The binder covers a largely helical surface of an HPt domain-containing protein from Rhodobacterales, where exposed phenylalanine, methionine and leucine side chains lie among acidic and basic ones.

Target sequence: MIALAERERLFEQRVQKTRARFVANLPERLEAIREAARSSEATDGRETQLRKVHRLLHDMAGSAAMLELAEIETSVRRALEIAEEADVRNSPFNREELFLIEAALFDIQATADRTHTKNRTDTA

Starting binder, 63 residues: MKRFSRKDWEQFAEAFKSIVKLFRSPELDKEELKKALEKFEEFAESFNDEDAKEMIEILKILV

Folding the sequences together gives this model.
């Protein structure tokens, strides 16, 4: 009985730590997506630029969903829709798509900053 | 091998919540919880996703 409450507390503590790590890593993950979006061709030879952008956004959306970061997930899925449409065309991002994807990526970071700021407003 | 689809992530999230609910049940059955986690871990392993692995490790705190 005492062990159950302590295990629940540790569980909640670890979930919060994982969320914080996700948010802390977000700038690096977003930069990787920006670099992929601006590249004219895949460097790996196995994956196109569009497929890489789509994969990275899809993984990010899944992680946000799993961690119950709903606002972040929603913002990531907006970016994902842009990448999915370009992937269907099977051609590089055009100028308008690059503008939209860059704005969407900025919005993801801004959303995370708002959510993180709310969680850090207390000094205790 | 496989990549999580949107539906797979939704399924993962629901399974995660279900296991937490089992832990919080007034009639907690530790063997049922353990079996559910093993099955869930087996599902998640097929996707080789690092964030999913982390969440599984977190659920193991409850067992």
């Amino acid at each position: 009985m005492i062990a159950l409450a302590e295990r629940e507390r540790l569980f909640e503590q670890r979930v919060q730590k994982t969320r914080a790590r996700f948010v802390a890593n977000l700038p690096e993950r977003l930069e990787a997506i920006r670099e992929a979006a601006r590249s004219s061709e895949a460097t790996d030879g196995r994956e196109t630029q569009l497929r890489k952008v789509h994969r990275l956004l899809h993984d990010m959306a899944g992680s946000a969903a799993m961690l119950e970061l709903a606002e972040i997930e929603t913002s990531v899925r907006r970016a994902l829709e842009i990448a999915e449409e370009a992937d269907v065309r099977n051609s590089p991002f055009n100028r308008e798509e690059l503008f939209l994807i860059e704005a969407a990526l900025f919005d993801i970071q801004a959303t995370a900053d708002r959510t993180h700021t709310k969680n850090r407003t207390d000094t205790a | 091998m496989k990549r999580f689809s949107r539906k797979d992530w939704e399924q993962f999230a629901e399974a995660f919540k279900s296991i937490v609910k089992l832990f919080r049940s007034p009639e907690l059955d530790k063997e049922e919880l353990k079996k559910a986690l093993e099955k869930f871990e087996e599902f998640a392993e097929s996707f080789n996703d690092e964030d999913a692995k982390e969440m599984i490790e977190i659920l193991k705190i409850l067992v």

All structures and binding effects here are computed and await testing at the bench. Residues belong to the binder unless marked as the target's. Each variant is built on, and compared with, the best design so far, called the baseline.

## Variant 1

What is the binding outcome of Phe4His with Ile58Val? Binding is predicted to be impaired. In the baseline, the loop backbone at Phe4 hydrogen-bonds to target His58, while Ile58 in helix 3 rests against target Phe11, Arg14 and Val15. Valine may fill that patch less well, but the variant has no reliable modelled placement to check.

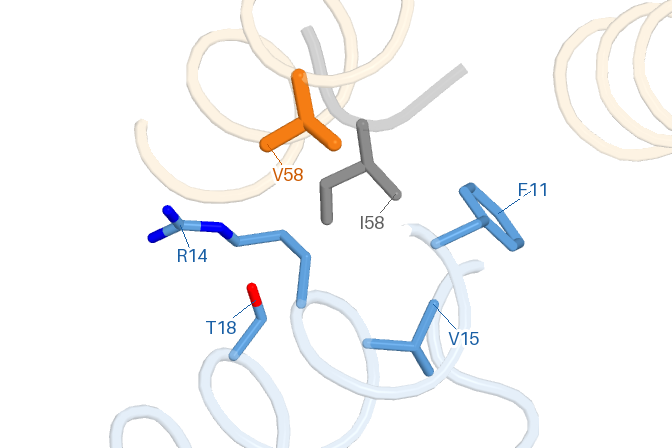
Ile58Val, with the old side chain gray, the new one orange, and target Phe11, Arg14, Val15 and Thr18 blue. Only one of the repeated predictions is pictured each time, with dashes for its possible hydrogen bonds; the description keeps to bonds found in a majority of the models.

## Variant 2

What effect should Arg24Leu, Leu28Met and Met55Ile have? They are expected to diminish binding greatly. Arg24 in helix 1 forms salt bridges with target Glu8 and Glu12, which leucine cannot do. Leu28 meets target Leu4, and Met55 covers target Met66 and Leu67. The new arrangement is too uncertain to assign blame.

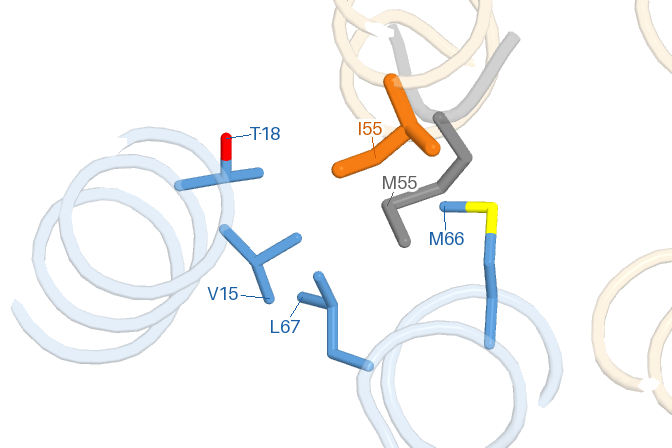
Met55Ile beside target Val15, Thr18, Met66 and Leu67.

## Variant 3

Does the binder hold on as well with Phe4Lys and Trp9Val? Yes, about as well in the prediction, so the baseline stays. Trp9 in helix 1 lies over target Gly62 and Met66; in the shifted complex, valine meets target His58 instead. Position 4 trades its backbone hydrogen bond for a salt bridge to target Asp59, possibly offsetting the lost tryptophan.

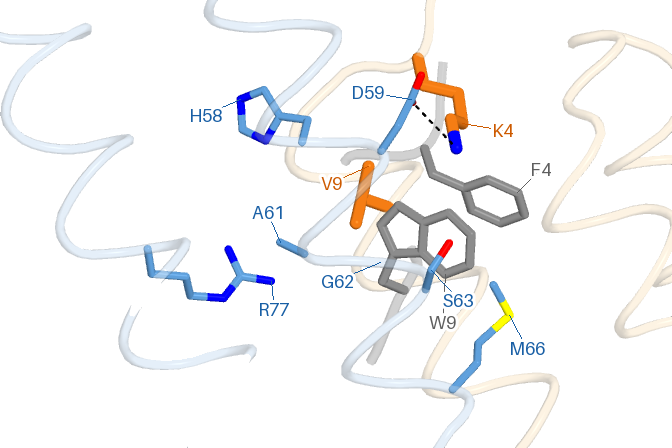
Trp9Val and Phe4Lys near target His58, Asp59, Gly62 and Met66.

## Variant 4

Would Phe23Leu, Arg24Trp and Asp51Ala make the complex more or less stable? Much less stable, as computed. Phe23 normally touches target Leu4 and Glu8, next to the Arg24 salt bridges, and Asp51 bonds with target Arg29 and Ser63. Removing charge pairs at separate sites is a plausible cause, though no trustworthy structure emerges.

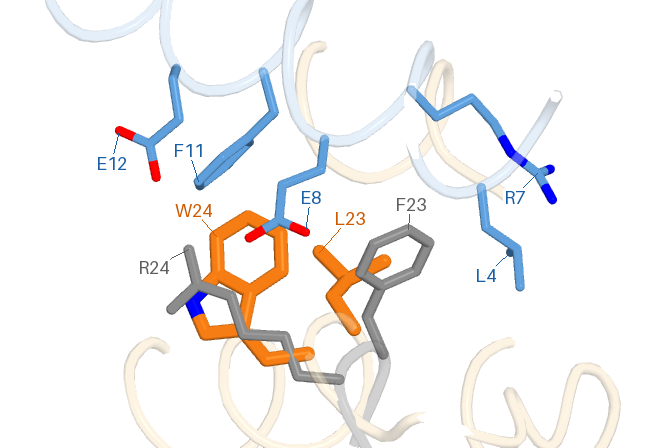
Arg24Trp and Phe23Leu, overlaid on the earlier pose, with target Leu4, Glu8 and Glu12.

## Variant 5

Do Arg3Tyr and Arg6Pro raise affinity? Yes, predicted affinity improves greatly, and both are carried forward. Arg3 in the opening loop and Arg6 in helix 1 sit near target Arg55 and Arg77, respectively. Now Tyr3 leans on target Arg55 without a positive charge, and Pro6 meets target His58. Relief of repulsion probably helps, although the shares of the two substitutions cannot be separated.

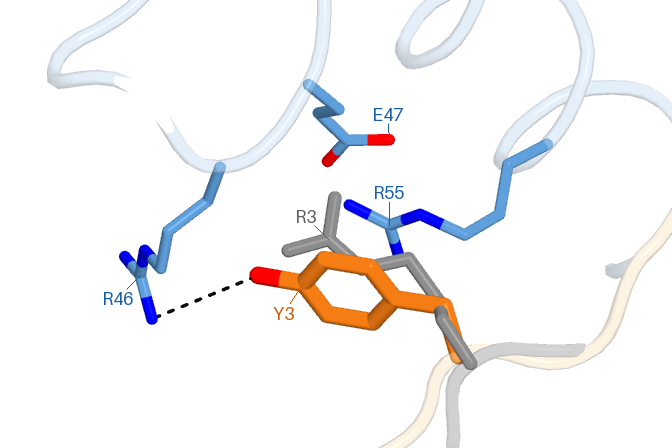
Arg3Tyr near target Arg46, Glu47 and Arg55, with the old binder overlaid on the new pose.

## Variant 6

How would a binder carrying Glu10Asp, Arg24Tyr and Leu62Ala fare? Likely on par with the baseline, which is retained. The shorter Asp10 loses a salt bridge to target Arg77, and Ala62 leaves target Phe11. As the binder shifts, Tyr24 lies against target Leu4, Glu8 and Phe11, so aromatic packing may compensate for the missing salt bridges.

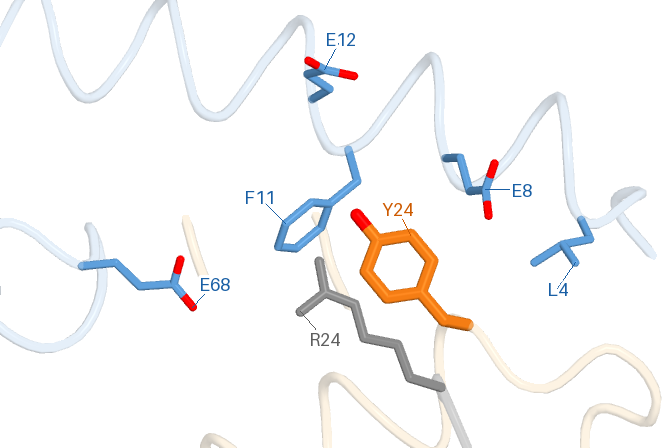
Arg24Tyr among target Leu4, Glu8, Phe11 and Glu12.

## Variant 7

What becomes of binding with Tyr3Gly, Phe40Pro and Ile56Val? It is severely impaired in the model. Gly3 gives up the contact with target Arg55, while positions 40 and 56 have no lasting target contact before or after. Proline within helix 2 could disturb the binder's own fold, since it cannot donate a backbone hydrogen bond.

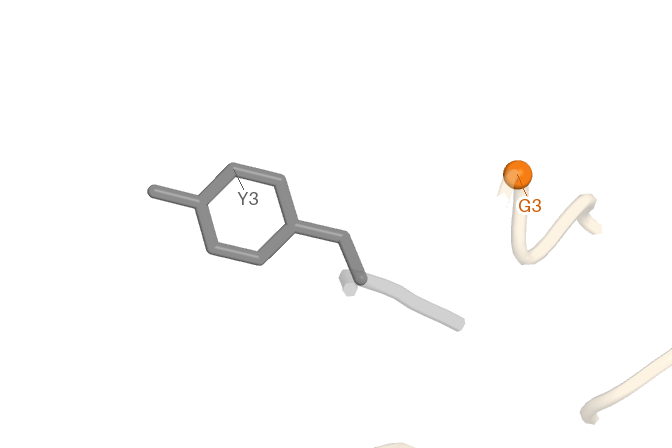
Tyr3Gly, with the old binder overlaid on the new pose and no target residue close enough to draw.

## Variant 8

What is the expected effect of Arg24His, Asp49Glu and Glu54Asp? They are expected to diminish binding. His24 offers only a hydrogen bond to target Glu8, and Glu49 remains near the like-charged target Asp59. Position 54 exchanges a hydrogen bond to target Thr18 for a salt bridge to target Arg21, perhaps too little to repay the loss of Arg24.

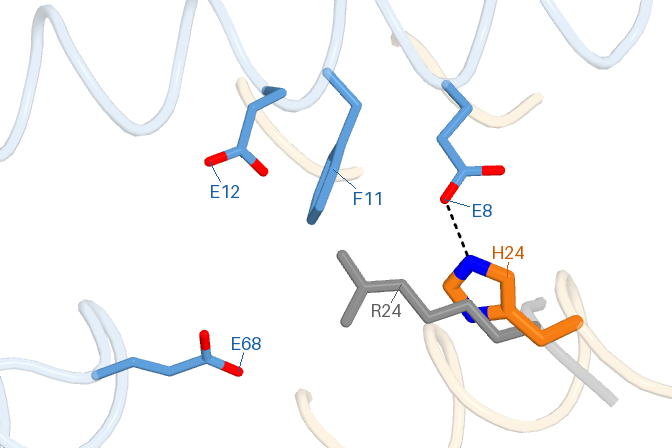
Arg24His facing target Glu8, Phe11 and Glu12.

## Variant 9

Is the hold on the target as good with Pro6Ala, Glu10Ala and Phe23Met? No, the predicted hold is far weaker. The substitutions remove the proline against target His58, the charge paired with target Arg77, and the ring against target Leu4, Arg7 and Glu8. Any could matter, as the variant cannot be placed with confidence.

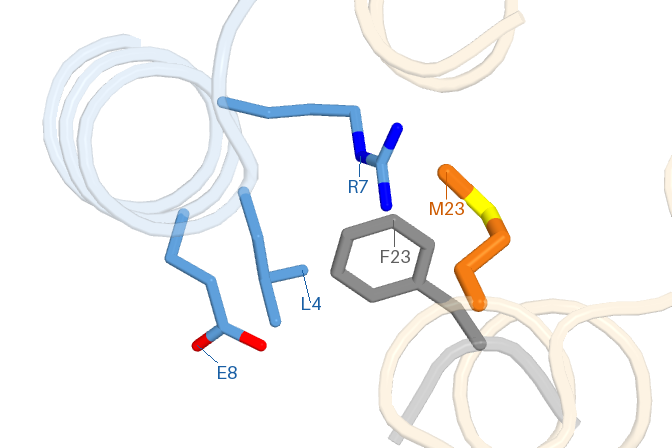
Phe23Met beside target Leu4, Arg7 and Glu8.

## Variant 10

How stable would the complex be with Glu54Arg, Met55Phe and Ile58Ser, all in helix 3? Far less stable, by prediction. Arg54 brings positive charge near target Arg21. Ser58 keeps target Arg14 but loses target Phe11 and Thr18, while Phe55 leaves target Leu67 for target Phe11 and Val15. Repulsion and disrupted nonpolar packing may both contribute.

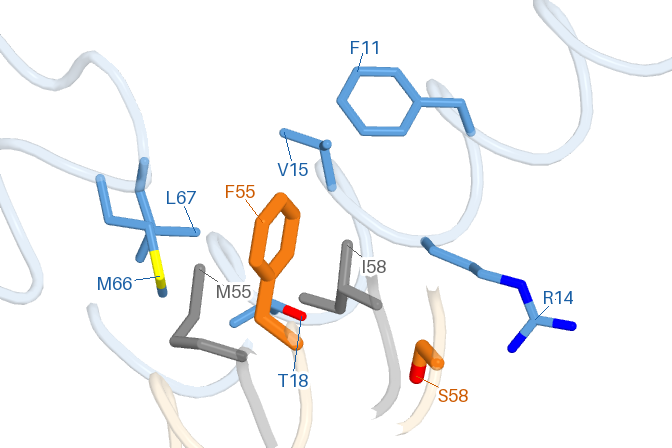
Met55Phe and Ile58Ser against target Phe11, Arg14, Val15 and Met66.

## Variant 11

Do Arg24His, Glu54Ile and Ile61Val bring a gain in affinity? No, they reduce computed affinity. His24 again replaces salt bridges with a hydrogen bond, and Ile54 cannot hydrogen-bond to target Thr18. Val61 still touches target Leu10, Phe11 and Arg14, making the polar losses the likelier explanation, although Phe16 also slips off target Phe11.

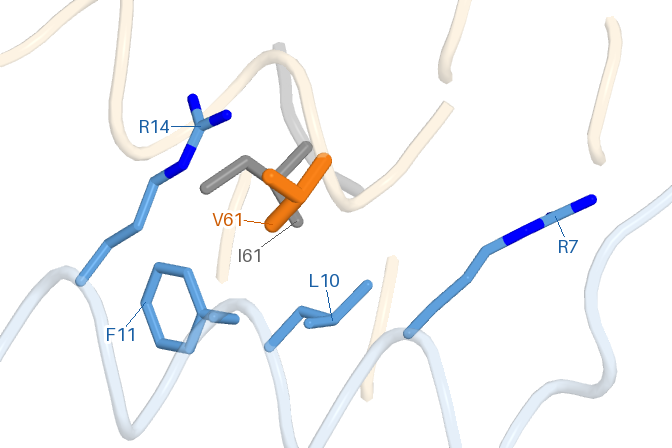
Ile61Val with target Arg7, Leu10, Phe11 and Arg14.

## Variant 12

How would Arg24Tyr, Asp51Glu and Glu54Lys compare with the baseline? Likely much worse. Tyr24 touches target Glu8 and hydrogen-bonds to target Glu12. Glu51 loses the salt bridge to target Arg29, and Lys54 faces the positive target Arg21. Since variant 6 tolerates Tyr24, suspicion falls more on positions 51 and 54.

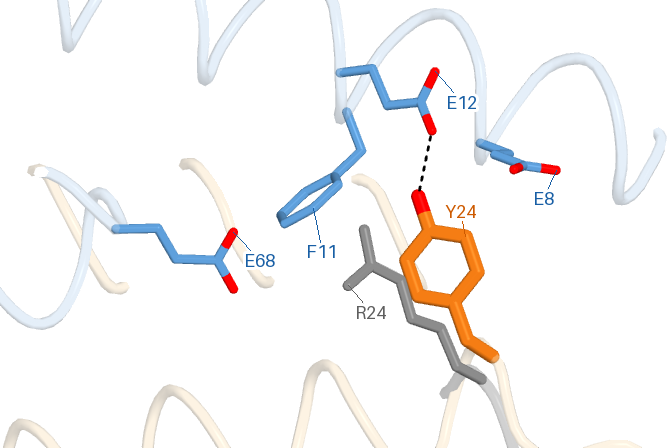
Arg24Tyr near target Glu8, Phe11 and Glu12.

## Variant 13

How does binding respond to Val20Ile, Arg24Asp and Asp49Asn? It is predicted to be strongly impaired. Ile20 stays on target Phe11, and Asn49 removes a negative charge near target Asp59. Asp24, however, puts an acid beside target Glu8, and turning attraction into repulsion probably outweighs that relief.

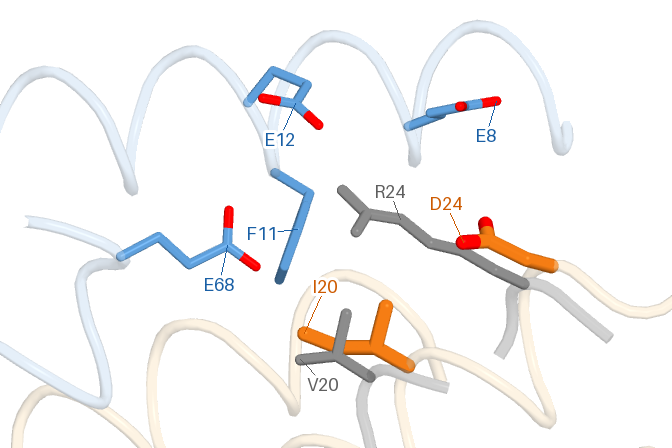
Arg24Asp and Val20Ile beside target Glu8, Phe11 and Glu12.

## Variant 14

What should Phe4Gly, Ala13Lys and Asp51Met do to binding? They are expected to enhance it, and all join the baseline. Asp51 pairs with target Arg29 but also crowds the acidic target Asp59. In the shifted complex, Met51 nestles among target Thr18, Ser63, Met66 and Leu67, a patch that seems to suit a flexible nonpolar chain. Lys13 forms a salt bridge with target Glu73, and the Gly4 backbone hydrogen-bonds to target His58, so each substitution may contribute.

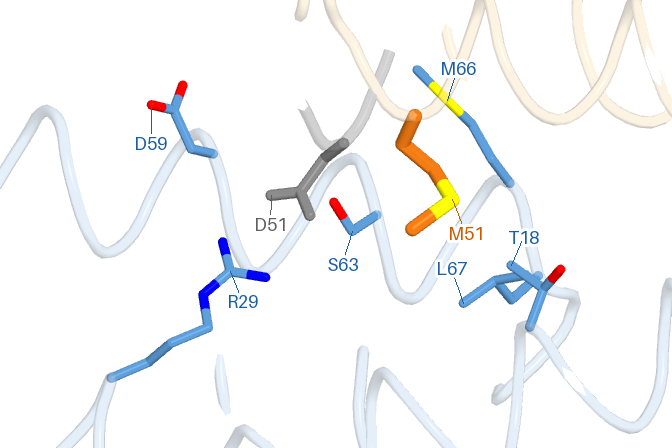
Asp51Met among target Thr18, Arg29, Asp59, Ser63, Met66 and Leu67.

## Variant 15

Does the binder keep its grip with Glu10Arg, Met51Phe and Leu62Asn? No, its modelled grip is much poorer. Phe51 turns toward target Arg21, Phe22 and Asn25, abandoning target Met66 and Leu67, perhaps because a rigid ring cannot fit as methionine does. The polar Asn62 loses target Phe11, and Arg10 finds no lasting partner.

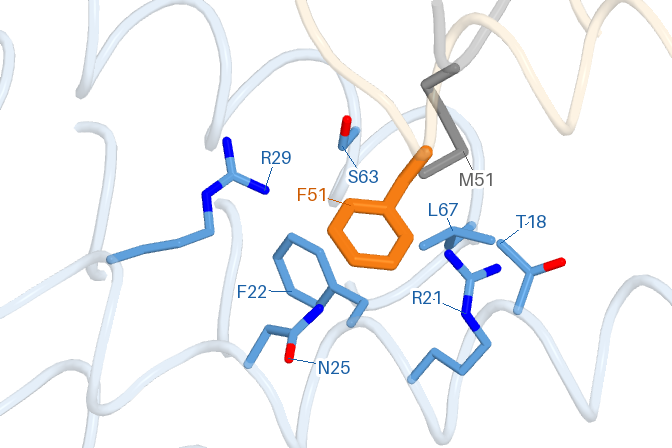
Met51Phe with target Thr18, Arg21, Phe22 and Asn25.

## Variant 16

Would Met1Ser, Tyr3Ala and Glu42Lys leave the complex more or less stable? More stable, according to the prediction, and this becomes the baseline. Positions 1 and 3 lie in the opening loop and position 42 in helix 2. None steadily touches the target before or after, so contacts do not explain the gain.

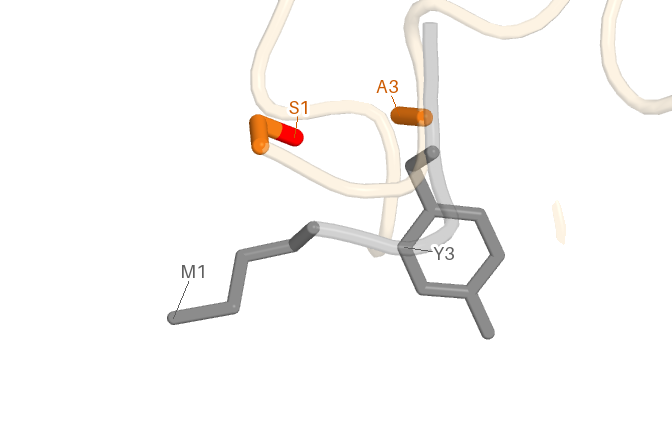
Tyr3Ala and Met1Ser, with no target residue near enough to show.

## Variant 17

Is affinity higher with Lys30Glu, Phe47Met and Asp49Ser? No, predicted affinity falls sharply. Ser49 hydrogen-bonds to target Asp59 and Glu30 reaches target Met1, but Met47 in helix 2 loses the ring's contact with target Met66. The binder also shifts, breaking the Gly4 bond to target His58. These losses may exceed the gains.

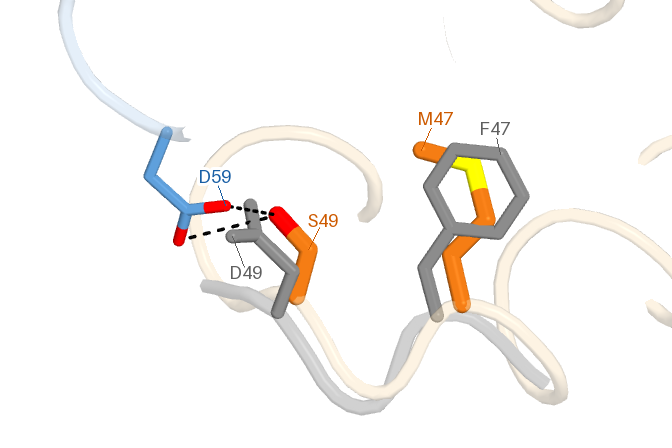
Asp49Ser and Phe47Met with target Asp59, the old binder overlaid on the new pose.

## Variant 18

How would the binder fare with Ser5Asp and Trp9Val? Likely far worse than the baseline. Trp9 now spans target His58, Ala61, Gly62, Ala65 and Arg77, and valine misses target Gly62 and Ala65. Asp5 brings a previously unengaged loop position near the like-charged target Glu84. Variant 3 tolerates Val9, so the cost may reflect the changed surroundings, the added acid, or both.

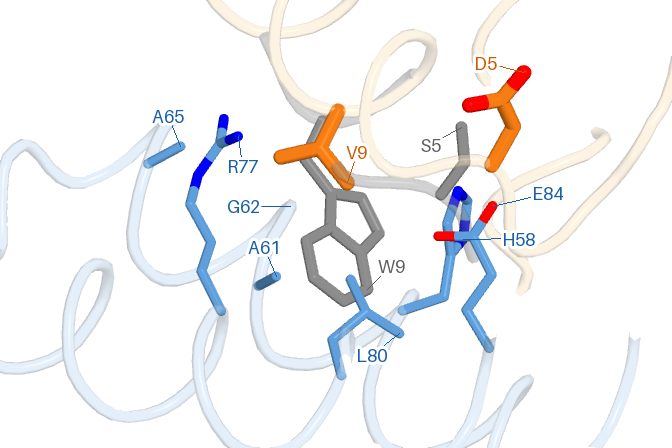
Trp9Val and Ser5Asp near target His58, Ala61, Arg77 and Glu84, with the old binder overlaid on the new pose.

## What the target wants

The best design is variant 16, predicted to bind far better than the start. It carries Met1Ser, Arg3Ala, Phe4Gly, Arg6Pro, Ala13Lys, Glu42Lys and Asp51Met.

Final sequence: SKAGSPKDWEQFKEAFKSIVKLFRSPELDKEELKKALEKFEKFAESFNDEMAKEMIEILKILV

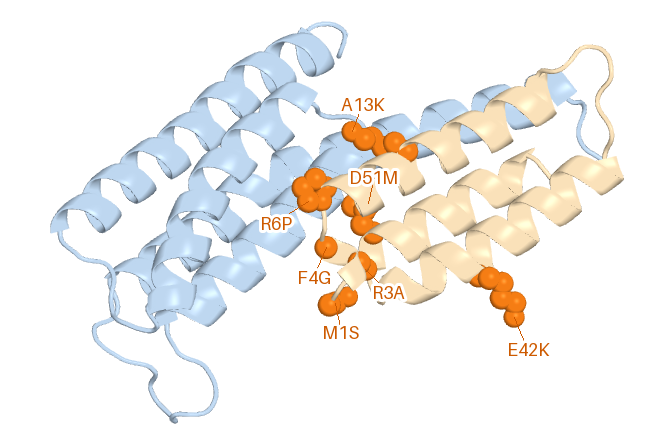
The final complex, with the target pale blue, the binder pale orange and side chains that differ from the start as orange spheres.

The predictions favor nonpolar cover over two patches. Phe16, Val20, Ile58, Leu59, Ile61 and Leu62 surround target Phe11, while Phe12, Phe47, Met51 and Met55 gather on target Met66. Alongside, the Phe23 ring meets target Leu4, and Trp9 lies across the small side chains around target Gly62, with Gly4 and Pro6 nearby.

At the edges, they favor complementary charge: Arg24 for target Glu8 and Glu12, Lys13 for target Glu73, and Glu54 for target Arg21. Tyrosine at 24 is tolerated in one combination.

Because substitutions always come in groups, advice on single positions is inferred. The predictions argue against arginine at 3 and 6, an acid at 24, a positive charge at 54, proline within helix 2, phenylalanine in place of Met51 or Met55, and a smaller or polar side chain at 58.